The target is a lipocalin-like domain-containing protein from Spirosoma.

Target sequence: MSIRVLAILLLCGLAQSSFGQAKPVRTKTNLAKEITGVWALVDKPTDTASAGSRLKFIINGHWSMTQADTMSHVTTFHHGGSYTLADSTYSETIGYANGNTANYIGTTTVFSVRLKGNTLYLKGIGNPWNEVWKRLR

Starting nanobody, numbered sequentially along the chain: QVQLQESGGGLVQPGGSLRLSCAASGSTSSIKVMGWYRQAPGKQRELVAAISREGTTLYADSVKGRFTISRDNAKNTVYLQMNSLKPEDTAVYYCTAMRLGPFPDYWGQGTQVTVSS

A model of the two together, with the target as the first chain:
């Protein structure tokens, strides 16, 4: 693959795109990029994330969550899968899990998303889950 | 640290009713969701019902229309009204408290519910 071929494949660095195409930036694209990252669960928006916090990873239509026991460092929870984002509606599905949550594979949970600085708010739609996450990356 | 104390389990005939209670004590300010899990012998623990401080509920499909979860925020207490009980409802019922998500941070010791003629 030459660098002059537009290898969305990576990267390559030189875009395969024809010269003269502009890369648009839009509000909906910005939200999808802005929720991408590594997030630590907190109780309140003013809290600081700590070691051993529950972590959520969001990237390119994939999400995962992990938490280890702070004493043994053995993973207590790990599950993840795909997500969709339409406007501010975020839907995540468990596609894989460790033994503690294996019976929830196939479950979809829907949230409305609001992002304020480095704080991600996931408010449950049709469920009681209201989550606040602090960006680590 | 949060402590959870269940009560209200017991033996009941099919079609009967029970009401479970669970009081939370300790550092309860971070607890946003309380609920109930159950575990039958040889089965995995499963979510039965959950309720937020604001009163938003979630039920397992197997109990919808028969069970009602409620909470008294002033007492930090959650209740599970179980009506039209069936033998398949036989399990240990655990009160749970969750900061966020369907995975409890705290568990009670459990209370046995047995539905048998």

All structures were modelled, and each verdict on whether a swap strengthened, weakened or maintained binding came from computation rather than measurement.

## Design 1: S52N

S52N, in CDR2, was expected to help relative to the starting nanobody. Serine had rested against P128 in a target loop. Asparagine kept that contact and added a hydrogen bond to the proline's backbone, probably because its amide reached a little farther than the serine hydroxyl. This design became the running best.

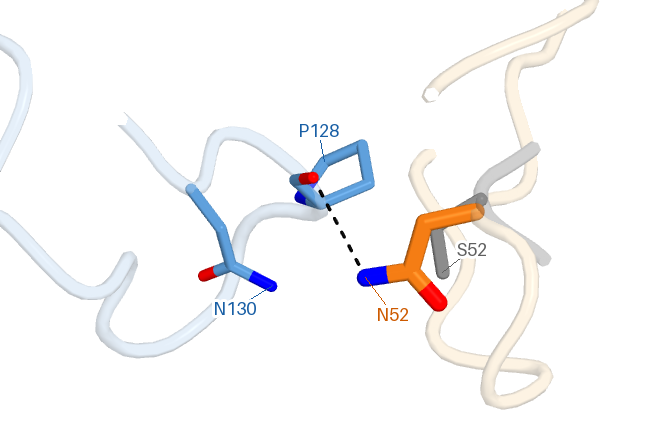
S52N near target P128 and N130, with the old side chain in gray, the new one in orange and target residues in blue. Dashes in these pictures mark polar contacts in a single prediction; the discussion ignores those that don't recur across predictions.

## Design 2: M98V

The CDR3 swap M98V left the prediction about level with the running best. Methionine and valine both lay against target W129, so a shorter hydrophobic side chain seemed sufficient here. With nothing gained, M98 stayed.

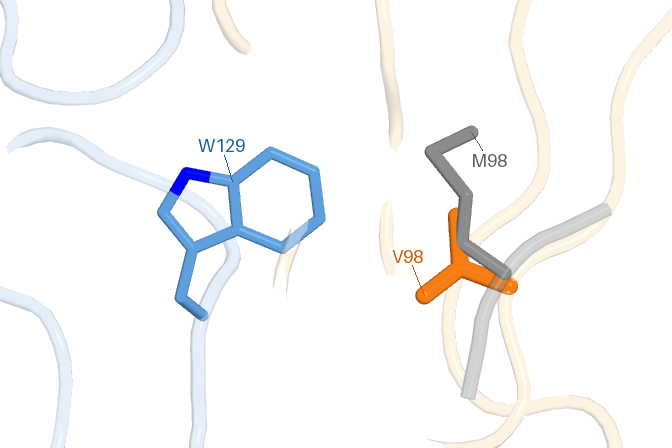
M98V beside target W129, with the old binder superimposed on the new pose.

## Design 3: P102F

For P102F, also in CDR3, the predicted effect was positive. Proline had touched target Y104 and W129 and made a backbone hydrogen bond to Y104. Phenylalanine retained only the W129 contact in this model, so the contacts alone did not explain the gain. A broad ring may have suited the tryptophan better, or removing proline may have relaxed the loop. F102 joined N52 in the running best.

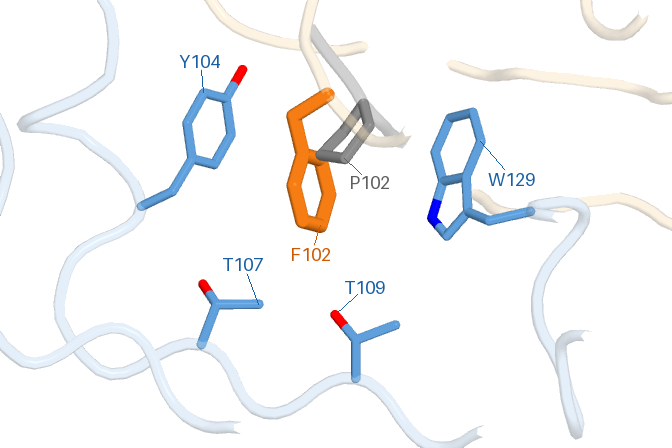
P102F with target Y104, T107, T109 and W129.

## Design 4: N52Q

N52Q was expected to hurt greatly. Asparagine had both touched target P128 and hydrogen-bonded to its backbone, whereas the glutamine design could not be placed reliably on the target, leaving its contacts uncertain. Since serine and asparagine had both fitted, one extra methylene may have made the side chain too long. N52 was retained.

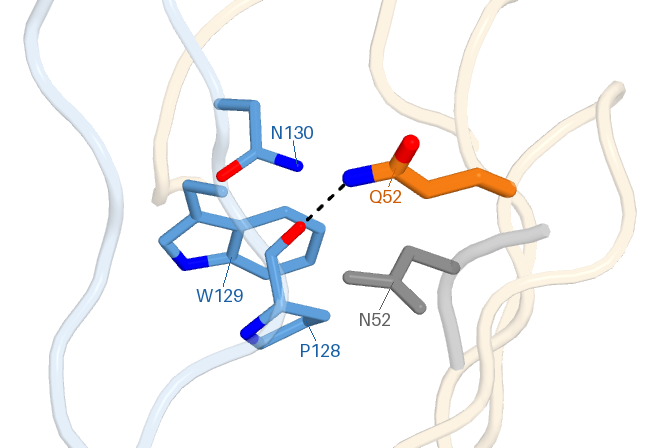
N52Q with target P128, W129 and N130.

## Design 5: F102V

The predicted effect of F102V was negative. Valine still met target W129, as phenylalanine had, but presumably offered less surface to it. Phenylalanine had now outperformed both proline and valine, which suggested that the large ring mattered more than simply removing proline. The running best kept F102.

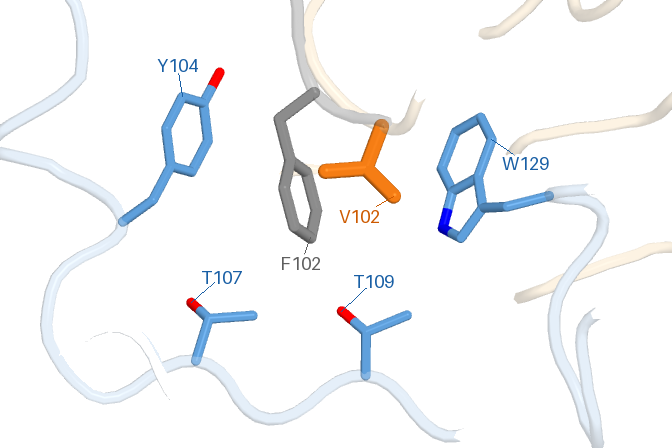
F102V with target Y104, T107, T109 and W129.

## Design 6: F103A

F103A, in CDR3, had a strongly positive predicted effect. Phenylalanine had sat against F77 and H79 on a target strand. Alanine gave up H79, kept F77 and gained a backbone hydrogen bond to target R54. Elsewhere, binder L47 came into contact with target W129, and binder R99 with target L41. The ring had perhaps been propping the loop away from the surface, and a methyl group let it settle. A103 was carried into the new running best.

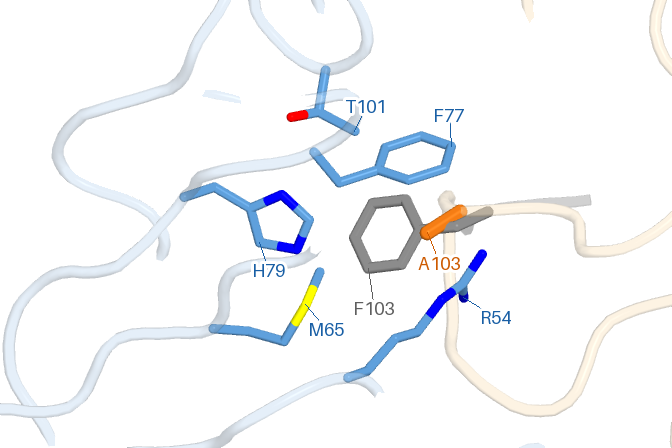
F103A among target R54, M65, F77, H79 and T101.

## Design 7: L100G

Little predicted change followed the CDR3 swap L100G. Leucine had nestled against target M65, E131 and W133, while glycine only grazed R54, W129 and E131. Binder L47 also lost target W129. However, binder G101 gained a backbone hydrogen bond to E131, and binder P104 reached target F77, so a rearranged loop may have offset the missing side chain. L100 remained.

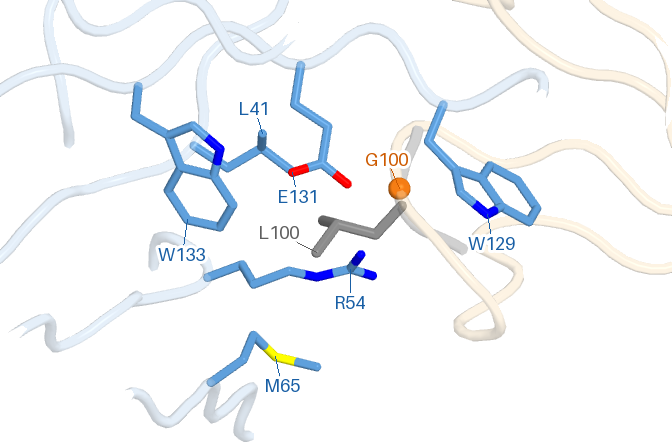
L100G with target L41, R54, M65, W129, E131 and W133.

## Design 8: K32S

In CDR1, K32S was predicted to be roughly neutral. Lysine had hydrogen-bonded to the backbone of target D43, and serine merely brushed target N130. The bond was apparently dispensable, as can happen when a flexible side chain competes with water. The swap was not adopted.

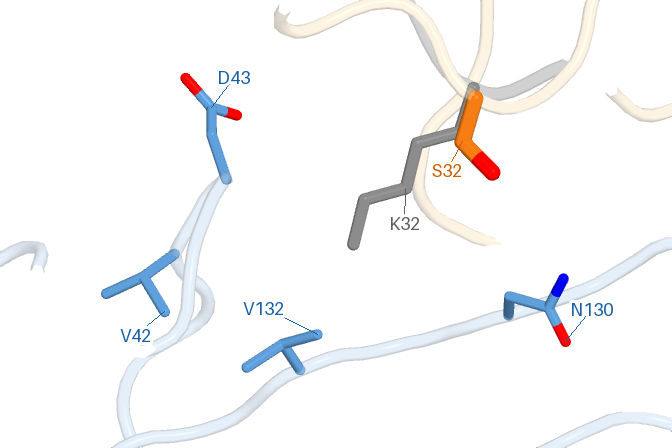
K32S near target V42, D43, N130 and V132.

## Design 9: S30N

S30N, another CDR1 swap, was expected neither to help nor to hurt appreciably. Serine had touched target D43, and asparagine added a hydrogen bond to it. The new bond may only have repaid the cost of displacing water from the aspartate. The running best kept S30.

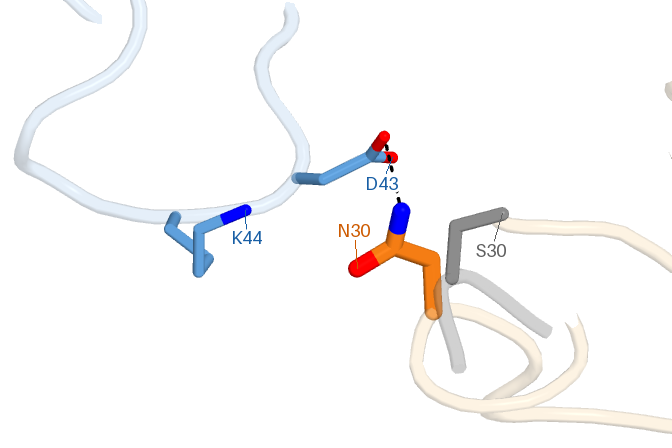
S30N beside target D43 and K44.

## Design 10: P104L

The CDR3 swap P104L was expected to hurt. Proline's backbone had hydrogen-bonded to target R54, but leucine had only marginal contact with R54 and F77, and binder L47 parted from target W129. The rigid proline ring probably held the backbone in position for the arginine. P104 was preserved.

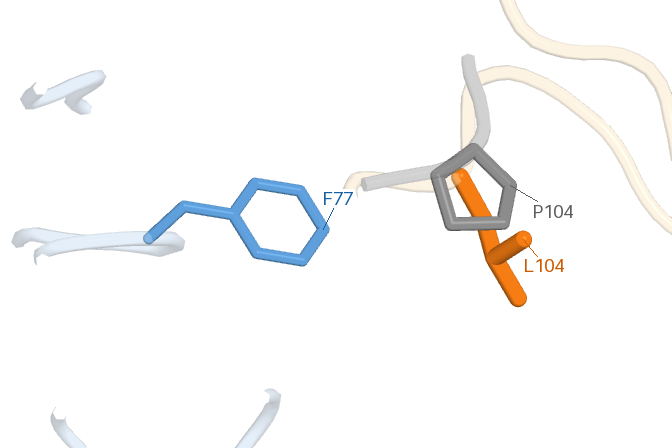
P104L next to target F77.

## Design 11: R99K

With R99K in CDR3, the prediction was essentially unchanged. Arginine had formed a salt bridge with target D43 and leaned on L41, while lying near the positive charge of target R54. Lysine kept the salt bridge but lost both the L41 contact and the potentially repulsive approach to R54. Those losses may have cancelled, and R99 stayed.

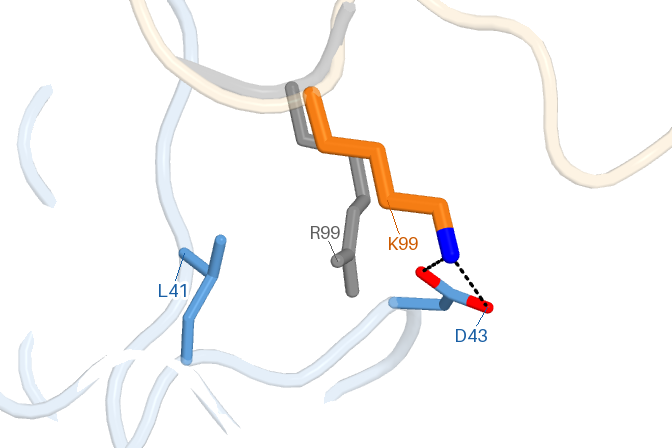
R99K with target L41 and D43.

## Design 12: A103H

A103H had a large negative predicted effect. Histidine still touched target F77, but alanine's backbone hydrogen bond to target R54 disappeared. Binder L47 lost target W129, and binder R99 was no longer close to R54. Histidine and phenylalanine had both lacked that backbone bond and fared far worse than alanine, which pointed to too little room for a ring. A103 was kept.

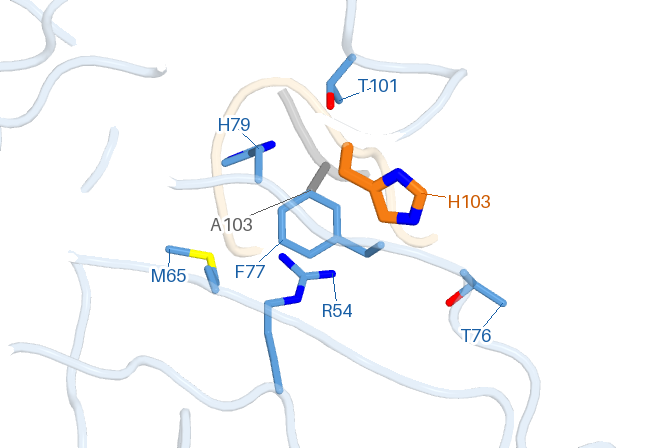
A103H among target R54, M65, T76, F77, H79 and T101.

## Design 13: G101S

The predicted effect of G101S, in CDR3, was negligible. Glycine had been at the edge of contact with target H79, W129 and E131. Serine sat more firmly against W129, while binder L47 lost its contact with that residue, possibly an even trade. The running best retained G101.

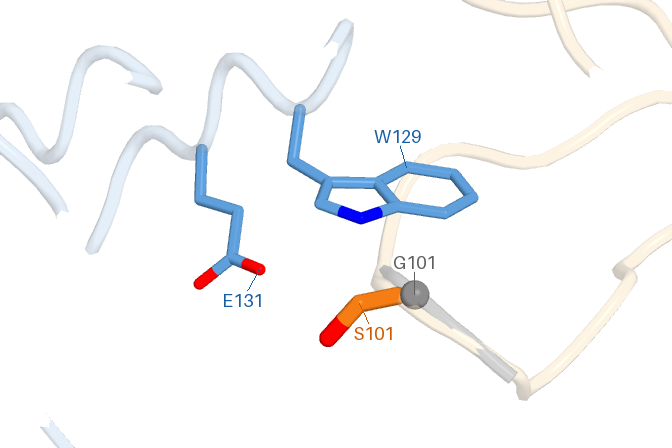
G101S beside target W129 and E131.

## Design 14: V33A

Trimming a CDR1 side chain with V33A made no clear predicted difference. Valine had spanned target P128 and W129, and alanine reached only W129. The proline contact seemed to add little, perhaps because CDR2 also covered that residue. V33 remained in place.

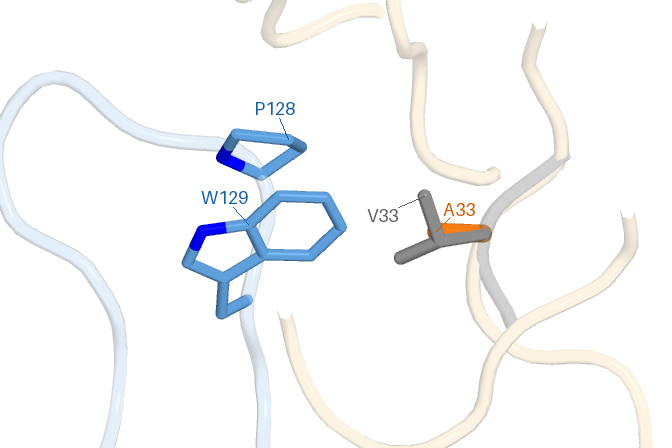
V33A with target P128 and W129.

## Design 15: D105G

D105G, in CDR3, was expected to hurt severely. Aspartate had formed a salt bridge with target R54, which glycine scarcely reached. Binder L47 lost target W129, and binder R99 was again farther from R54. Removing the charge partner was the likeliest cause, although glycine may also have loosened the loop. The L47 contact was a poor explanation, having vanished in neutral designs too. D105 was retained.

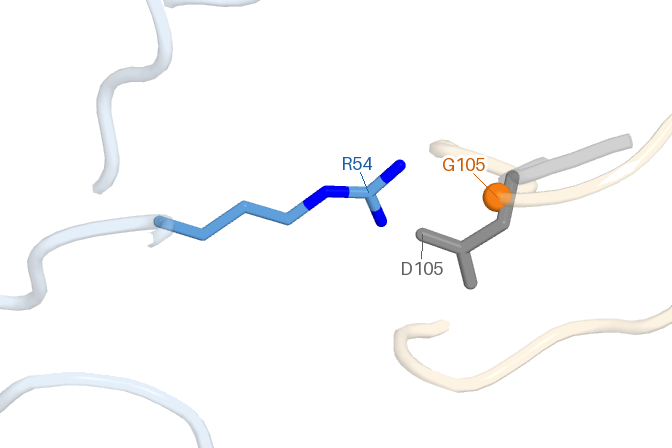
D105G beside target R54.

## The final design

The best overall was design 6, carrying S52N/P102F/F103A, and its predicted effect relative to the start was strongly positive. Its interface was modelled with confidence.

Final sequence: QVQLQESGGGLVQPGGSLRLSCAASGSTSSIKVMGWYRQAPGKQRELVAAINREGTTLYADSVKGRFTISRDNAKNTVYLQMNSLKPEDTAVYYCTAMRLGFAPDYWGQGTQVTVSS

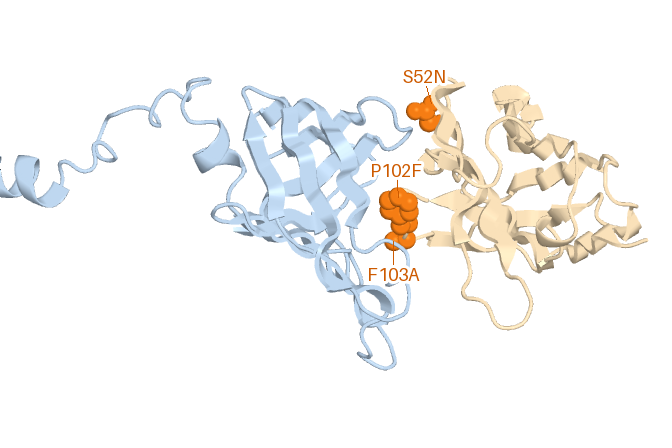
The whole final complex, with the target in pale blue, the binder in pale orange and the side chains that differ from the start as orange spheres.

## What this target wants

The predictions favored a CDR3 fitted closely around target R54, with a salt bridge from binder D105 and backbone hydrogen bonds from A103 and P104. That called for a small side chain at binder position 103, proline at 104 and an acidic residue at 105. Removing the charge or restoring a ring at 103 was especially costly, and leucine at 104 was also unfavorable.

The other main site was the target loop bearing P128 and W129. Asparagine was preferred at binder position 52, where it reached the P128 backbone, and the longer glutamine was one to avoid. Binder V33, L47, L58 and M98 supplied hydrophobic cover for W129. Position 102 favored a large aromatic over proline or valine, although its partner depended on the model: F102 met W129 in earlier designs, but target Y104 and T107 in the final one.

Binder positions 30, 32, 33, 98, 99, 100 and 101 each tolerated the one swap tried. Both residues at 99 were positive and paired with target D43, so the need for that charge remained untested. The same was true of the framework hydrogen bonds from binder Q44 and R45 to target N103, and from binder L47 to target Y104. Overall, the predictions favored preserving the R54 interactions and matching side-chain size to the available space over simply adding contacts.